# Shaping a helical minibinder against a DUF1841 protein

A single tryptophan, on a helix near the target's C-terminus, stands out in a site that otherwise mixes leucines, phenylalanines and polar residues. The target is a DUF1841 domain-containing protein from Thermodesulfobacteriota, and the binder is a 94-residue, four-helix miniprotein.

Target sequence: MEKERAFPHIRPELFKQVWQALKKGEKGRDSRWSYMAKSIETHKEFIPFLEGKQKTLPPGAPDPFLHLTLHTVVEELLAENELPEIGYFYDIQKKHGLSHHEIVHMLGAILTTQLFTIFKEQKFDIEFYKQILKEYAHYTPDVFWKKIEEG

Starting binder: NNLLEAIKELFGSILDSFEDILDQDDKNSKVIKLLEKILENFFDRAKDSDDESSLSDFSEFMSTFKEIGKKLQNNGLSDEKDQLAKAIHDAYIQ

Here is the predicted structure of the unmutated complex.
């Protein structure tokens, strides 16, 4: 019997497959494929890792596949608009002149603090996540990143 | 629940990244597999609200994860929260 995992996730192999398809001019049929492709096009510095030409990272360097995954899932959350606080954050930062790419990074950082909370506190607090989105929407980038660093 | 699915995607990717950071000895490999199994059970129960005692499994996960953090710290690595926060933050800085 083939077992399904409780939390399937985008594997590095899938990003590699998307890149190979992009090189051939092929297009996927679903929105996830499109966001995966967009994340690769935005972060072309990761292409050597997708092609297996680079395998090691210097200490402290970003993990390419984790970073691409965060881009993909944040784009999906923005597009689904099920949580209005995400759109609220986006709209405010956009009006202050930040690019779409910068705002996606900021939203990804907030999302990962919730993962940290799950590991540390043994619970997922969606009301706290909404509160953080609303509060942090009004920060300048310098203040925002300082708050993310403090946890 | 799109937010829960996004969290699942990120946990999976973080476990992959965590394995890349840690030494590939048998001890670390076994603990990572246990964390993955516990996370699989946690998300299965969060998605399926039928009957399971998820608190027991999650408490076991946190106890095991705390021991991994101690071992990482004793080997000159950050404690569990600093190591995870730094890996996530560094993934975003670039």
């Amino acid at each position: 019997m083939e077992k399904e995992r409780a939390f399937p996730h985008i594997r590095p192999e899938l990003f590699k497959q998307v890149w190979q398809a992009l090189k051939k001019g092929e297009k996927g049929r679903d929105s996830r494929w499109s966001y995966m492709a967009k994340s690769i096009e935005t972060h072309k510095e990761f292409i050597p890792f997708l092609e297996g030409k680079q395998k090691t990272l210097p200490p402290g360097a970003p993990d390419p596949f984790l970073h691409l995954t965060l881009h993909t899932v944040v784009e999906e959350l923005l597009a689904e608009n099920e949580l209005p606080e995400i759109g609220y954050f986006y709209d405010i930062q956009k009006k202050h002149g930040l690019s779409h790419h910068e705002i996606v990074h900021m939203l990804g950082a907030i999302l990962t603090t919730q993962l940290f909370t799950i590991f540390k506190e043994q619970k997922f607090d969606i009301e706290f996540y909404k509160q953080i989105l609303k509060e942090y929407a009004h920060y300048t980038p310098d203040v925002f990143w300082k708050k993310i660093e403090e946890g | 629940n799109n937010l829960l699915e996004a969290i699942k995607e990120l946990f999976g990717s973080i476990l992959d990244s965590f394995e890349d950071i840690l030494d590939q000895d048998d001890k670390n490999s076994k603990v990572i597999k246990l964390l993955e199994k516990i996370l699989e059970n946690f998300f299965d129960r969060a998605k399926d609200s039928d009957d399971e005692s998820s608190l027991s499994d999650f408490s076991e996960f946190m106890s095991t994860f705390k021991e991994i953090g101690k071992k990482l710290q004793n080997n000159g690595l950050s404690d569990e929260k600093d190591q995870l926060a730094k890996a996530i933050h560094d993934a975003y800085i670039q």

All structures and effects here come from computation, and none has been measured. Each mutant is built on the current lead, initially the starting binder, and compared with it. Substitutions always refer to the binder.

## Leu3Arg, Ala6Leu and Glu36Leu

What do Leu3Arg and Ala6Leu in helix 1 do alongside Glu36Leu in helix 2?

Result: Predicted affinity falls. Neither the starting binder nor this mutant docks in a reliable orientation, so contacts cannot explain the difference.

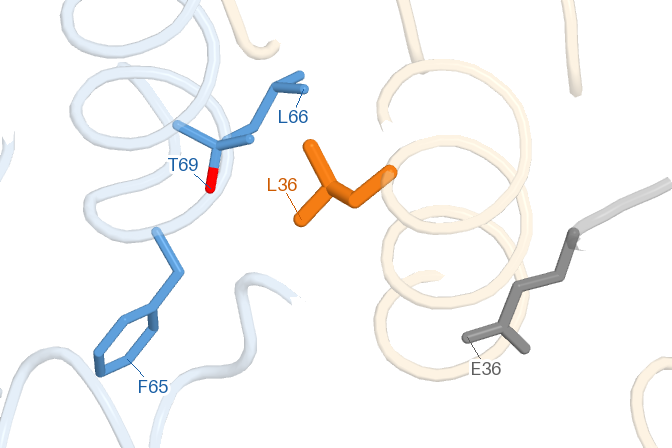
Glu36Leu near target Phe65, Leu66 and Thr69, with the old binder overlaid on the new pose; in close-ups the old side chain is gray, the new one orange and the target's residues blue. Throughout, dashed lines are the polar contacts of just the one model drawn; the text goes by what most predictions agree on, which may be fewer bonds.

## Asn2Leu, Gly12His, Phe43Tyr and Tyr92Leu

How does the binder respond to Asn2Leu and Gly12His in helix 1, Phe43Tyr in helix 2 and Tyr92Leu in helix 4?

Result: The modelled interaction gets weaker. Its placement stays uncertain, and no single substitution can be blamed.

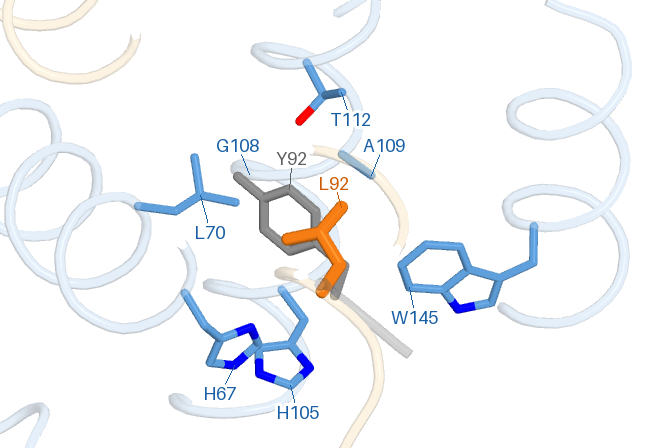
Tyr92Leu with target His67, Leu70, His105 and Trp145.

## Ile7Tyr, Leu10Lys, His89Lys and Asp90Tyr

What if helix 1 takes Ile7Tyr and Leu10Lys while helix 4 takes His89Lys and Asp90Tyr?

Result: This mutant is predicted to bind more weakly. Helix 1 loses aliphatic surface, which might matter, but there is no dependable pose to check.

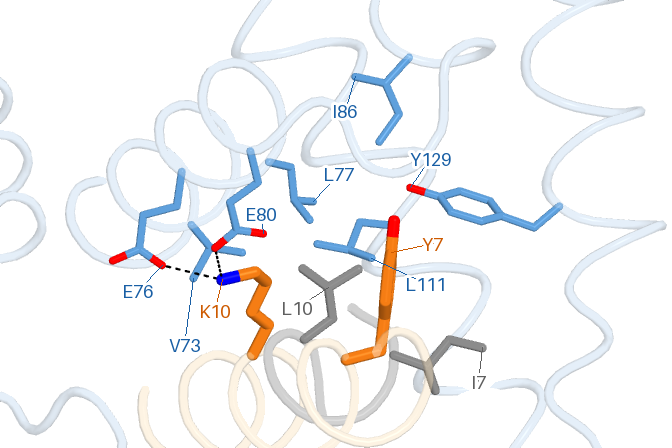
Leu10Lys and Ile7Tyr near target Val73, Leu77 and Glu80, with the old binder superimposed.

## Ile7Gln, Glu36Asn, Met62Leu and Tyr92Glu

What follows from one substitution per helix: Ile7Gln, Glu36Asn, Met62Leu and Tyr92Glu?

Result: Predicted affinity is lower. Positions 7 and 92 turn polar, though the unresolved docking leaves the cause open.

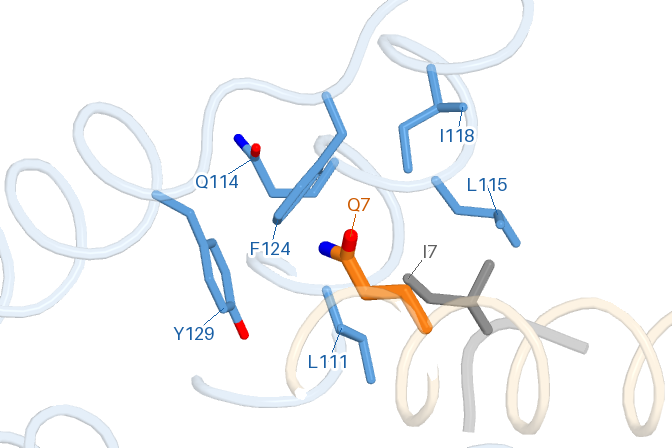
Ile7Gln with target Leu111, Leu115 and Phe124.

## Leu3Lys, Leu39Gly and Gln94Leu

What comes of Leu3Lys in helix 1, Leu39Gly in helix 2 and Gln94Leu at the tail?

Result: Predicted affinity is essentially unchanged. A pose does emerge, with the new lysine resting on target Glu80 and forming a salt bridge with Glu82. Binder Gly39 and Leu94 only graze target Phe7 and Gly60, respectively. The starting binder remains the current lead.

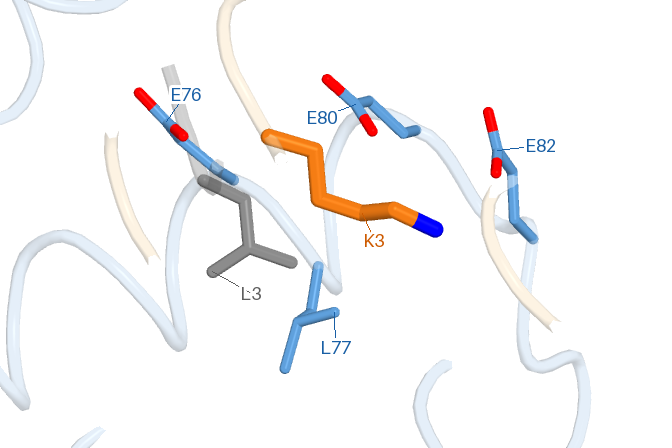
Leu3Lys near target Glu80 and Glu82, with the old binder superimposed.

## Leu3Ile, Gly12Lys and Phe58Ile

How do Leu3Ile and Gly12Lys in helix 1 fare with Phe58Ile in a loop?

Result: The modelled interface deteriorates. An aromatic ring is removed and a charge added, but no trustworthy contacts link either to the decline.

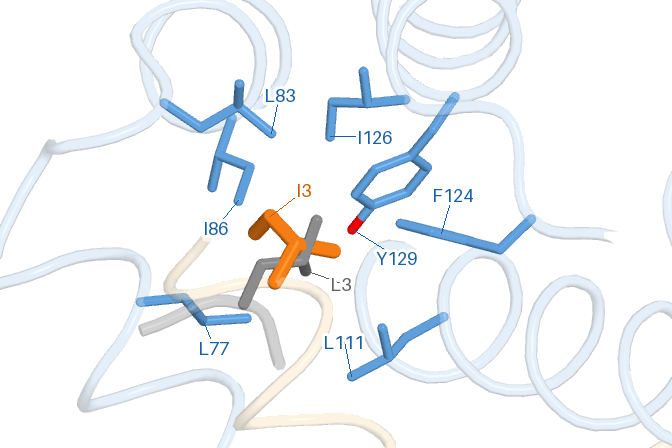
Leu3Ile with target Leu83, Phe124 and Tyr129.

## Ala6Arg, Ser13Leu, Ala85Met and Ile88His

What happens with Ala6Arg and Ser13Leu in helix 1, plus Ala85Met and Ile88His in helix 4?

Result: Predicted affinity falls. Three small side chains grow and an isoleucine becomes polar; without a settled pose, the reason is unknown.

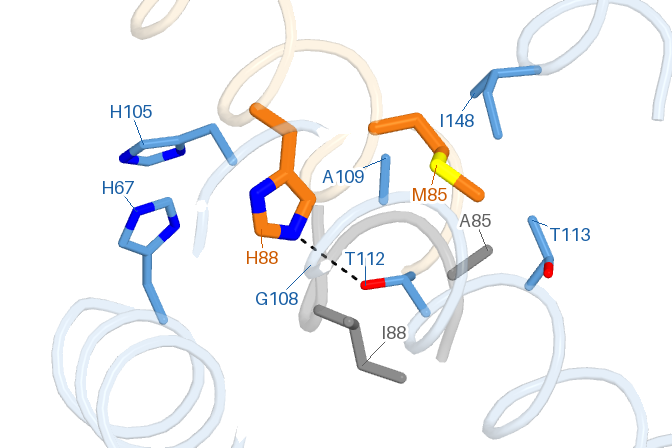
Ile88His and Ala85Met near target His67, His105 and Thr112, with the old binder superimposed.

## Asn2Arg, Leu10Ser and Glu40Trp

What is the effect of Asn2Arg and Leu10Ser in helix 1 with Glu40Trp in helix 2?

Result: The modelled interaction gets weaker, and the docking is still ambiguous. Both mutants that make binder Leu10 polar have lost ground, although each carries other substitutions.

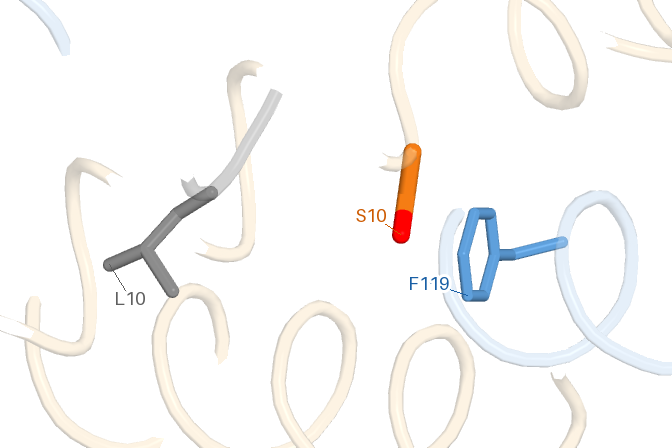
Leu10Ser near target Phe119, with the old binder superimposed.

## Glu40Asp and Tyr92Leu

What about shortening two side chains, through Glu40Asp in helix 2 and Tyr92Leu in helix 4?

Result: Predicted affinity stays about level. The pair yields no reliable pose and is not kept.

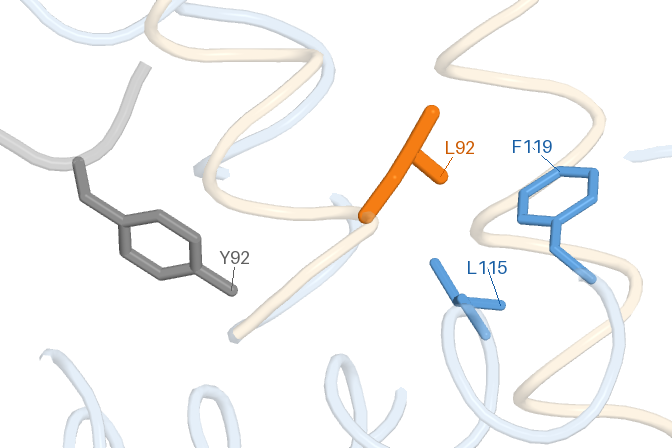
Tyr92Leu near target Leu115 and Phe119, with the old binder superimposed.

## Glu36Asp, Ser78Glu and Ile93Lys

How does Glu36Asp in helix 2 combine with Ser78Glu and Ile93Lys in helix 4?

Result: Predicted affinity rises, and this mutant becomes the current lead. The binder now has a defined pose, in which its Asp36 forms a salt bridge with target Arg5. Binder Lys93 brushes target Glu149, while binder Glu78 makes no lasting contact. Complementary charges may help orient the binder, but the three substitutions share the credit.

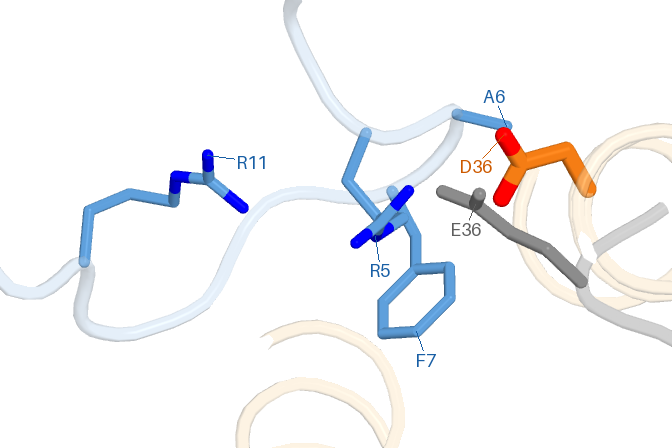
Glu36Asp with target Arg5, Ala6, Phe7 and Arg11.

## Ile14Asn, Leu15Lys, Phe58Tyr and Ile88Gly

What do Ile14Asn and Leu15Lys in helix 1, Phe58Tyr in a loop and Ile88Gly in helix 4 do together?

Result: Predicted affinity falls sharply, and the defined pose is lost. In the current lead, binder Ile14 rests on target Leu66, binder Phe58 on target Phe124, and binder Ile88 on target Leu115, Phe116 and Phe119. Binder Leu15 only skims target Arg5 and Phe7. Stripping away so much nonpolar surface probably undoes this packing, and glycine may also loosen helix 4.

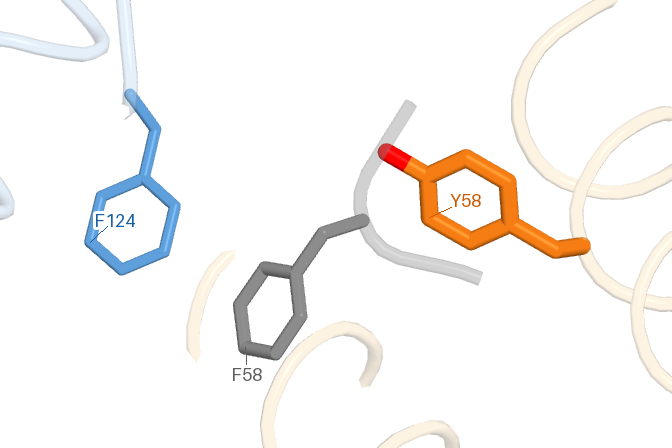
Phe58Tyr beside target Phe124, with the mutant laid onto the earlier design's pose.

## Leu3Ile, Ile14Val and Asp50Tyr

What results from Leu3Ile and Ile14Val in helix 1, with Asp50Tyr in a loop?

Result: The mutant is predicted to bind more weakly, and its orientation becomes uncertain. Binder Leu3 had nestled against target Leu83, Phe124 and Tyr129, and binder Ile14 against target Leu66; binder Asp50 had no stable partner. Both helix positions stay hydrophobic, so shape and reach may matter, though the tyrosine could also contribute.

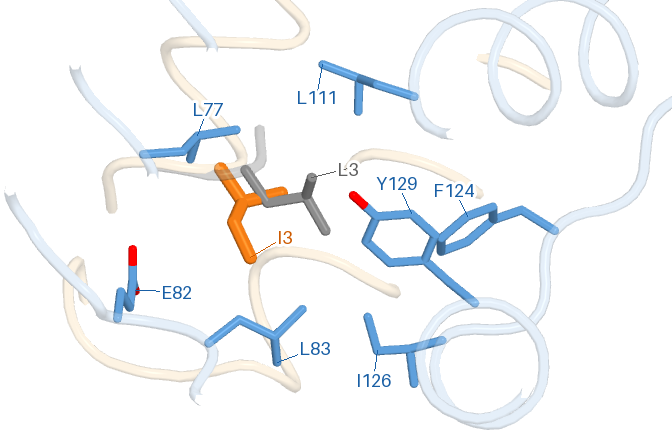
Leu3Ile with target Leu83, Phe124, Ile126 and Tyr129.

## Glu9Asp, Phe11Trp, Leu15Val and Ala85Ile

How does the design take Glu9Asp, Phe11Trp and Leu15Val in helix 1, along with Ala85Ile in helix 4?

Result: The modelled interface deteriorates severely, leaving no dependable pose. Before the change, binder Glu9 lies against target His9, Ile10 and Val73, hydrogen-bonds to the Ile10 backbone and forms a salt bridge with Arg32. Aspartate may be too short for this arrangement. Extra bulk could also crowd the places where binder Phe11 meets target Leu115 and binder Ala85 meets target Phe119. Binder Leu15 had little contact to lose.

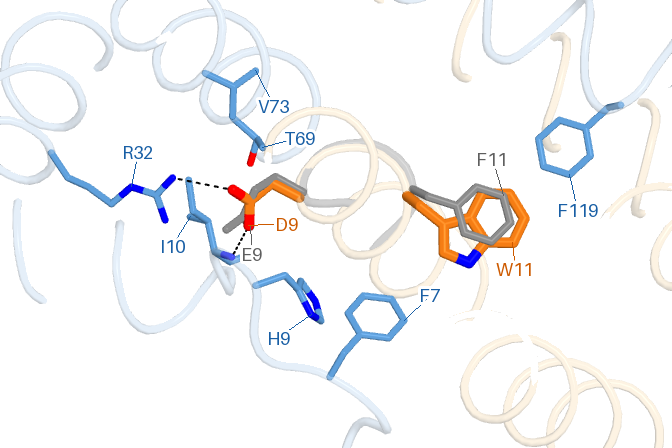
Glu9Asp and Phe11Trp with target His9, Ile10, Arg32 and Phe119.

## Ala85Val and Lys93Asn

What changes when helix 4 carries Ala85Val and Lys93Asn?

Result: Predicted affinity is lower. Position 85 loses its packing on target Phe119, and position 93 its light touch on target Glu149. As the pose shifts, binder Lys81 also leaves target Phe119, and binder Ile88 and His89 leave target Phe116. New contacts, from binder Phe11 to target Phe119 and from binder Asp36 to target Arg5 and the Ala6 backbone, apparently do not compensate. Methionine, isoleucine and valine at position 85 have all accompanied losses, suggesting a preference for alanine, though none is tested alone.

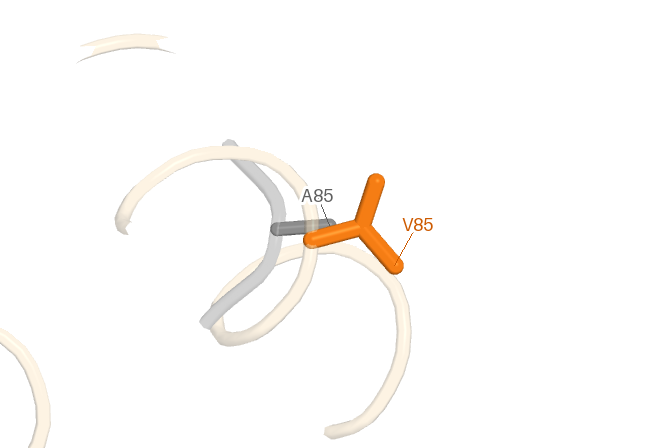
Ala85Val with the old binder superimposed and no target residue near enough to draw.

## Ser13Ala, Glu40Asp, Met62Asn and Tyr92Leu

What does the current lead make of Ser13Ala, Glu40Asp, Met62Asn and Tyr92Leu, one in each helix?

Result: The modelled interaction gets stronger, and all four are carried forward. Binder Ala13 keeps serine's contacts with target Leu66 and Thr69, while being less polar and more helix-friendly. Where binder Glu40 just reached target Ala6, the aspartate lies along Arg5, Ala6 and Phe7, hydrogen-bonding to the backbone of the latter two.

Binder Asn62 gives up methionine's packing on target Ile118 and Phe124, stays against Lys123 and hydrogen-bonds to the Phe124 backbone. Binder Leu92 keeps target Thr112 and trades Ala109 and Trp145 for Leu66. Elsewhere, binder Leu3, Ile7 and Leu10 gain packing, while binder Ser17, Lys66 and Lys81 lose contacts.

Glu40Asp with Tyr92Leu made little difference on the starting binder, so the gain presumably needs the other two substitutions or the altered background.

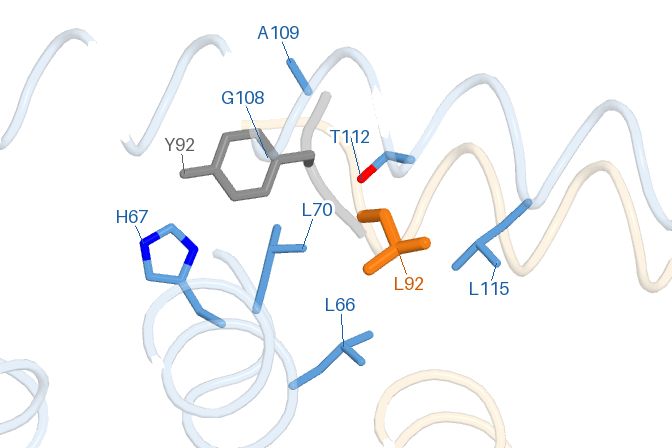
Tyr92Leu with target Leu66, His67, Leu70 and Thr112.

## Phe65Leu and His89Ile

What happens when helix 3 takes Phe65Leu and helix 4 takes His89Ile?

Result: Predicted affinity is much higher, and this mutant becomes the current lead. Binder Leu65 keeps phenylalanine's contact with target Ile118 and exchanges Gln122 for Phe119. Binder His89 had leaned on target Phe116, whereas the isoleucine settles against Ala109, Thr112 and Ile148.

The pose shifts, bringing binder Ile14 onto target Phe116 and binder Ile68 onto target Phe119. Binder Asn2 and Lys8 lose hydrogen bonds, binder Leu3 leaves target Ile126, and binder Asp20 approaches the like-charged target Asp63. Better-fitting aliphatic side chains plausibly outweigh these costs, but the pair's effects cannot be separated.

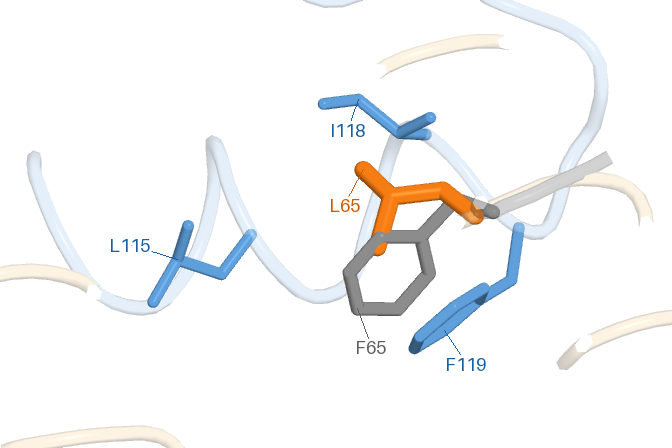
Phe65Leu near target Leu115, Ile118 and Phe119, with the old binder superimposed.

## The resulting design

The best design overall carries Ser13Ala, Glu36Asp, Glu40Asp, Met62Asn, Phe65Leu, Ser78Glu, His89Ile, Tyr92Leu and Ile93Lys. It is predicted to bind far more tightly than the starting binder, through a confidently modelled interface.

Final binder: NNLLEAIKELFGAILDSFEDILDQDDKNSKVIKLLDKILDNFFDRAKDSDDESSLSDFSEFNSTLKEIGKKLQNNGLEDEKDQLAKAIIDALKQ

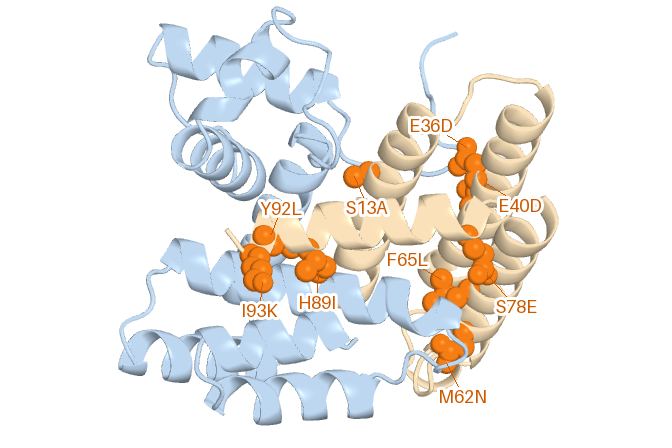
The whole final complex, with the target pale blue, the binder pale orange and side chains that differ from the start as orange spheres.

## What this target wants from a binder

The predictions favor broad hydrophobic coverage of the target's helices around Leu66, Leu70, Leu115, Phe116 and Phe119. Binder Ile7, Leu10, Phe11, Ile14, Leu65 and Ile88 supply much of it, and binder Phe58 and Phe61 cover target Phe124. Aliphatic side chains suit binder positions 89 and 92, near target Ala109, and alanine suits positions 13 and 85.

Around this core, the models favor well-placed polar groups. Binder Glu9 pairs with target Arg32, binder Asp16 and Glu19 with target Arg5, and binder Lys93 with target Glu149 while resting on Trp145. Binder Asp36 and Asn62 hydrogen-bond to the target backbone at Ala6 and Phe124, respectively.

The predictions argue against polar residues at binder positions 7, 10, 14 and 88, glycine at 88, a shorter acid at 9 and added bulk at 85. Each of these warnings is an inference from mutants that carry several substitutions.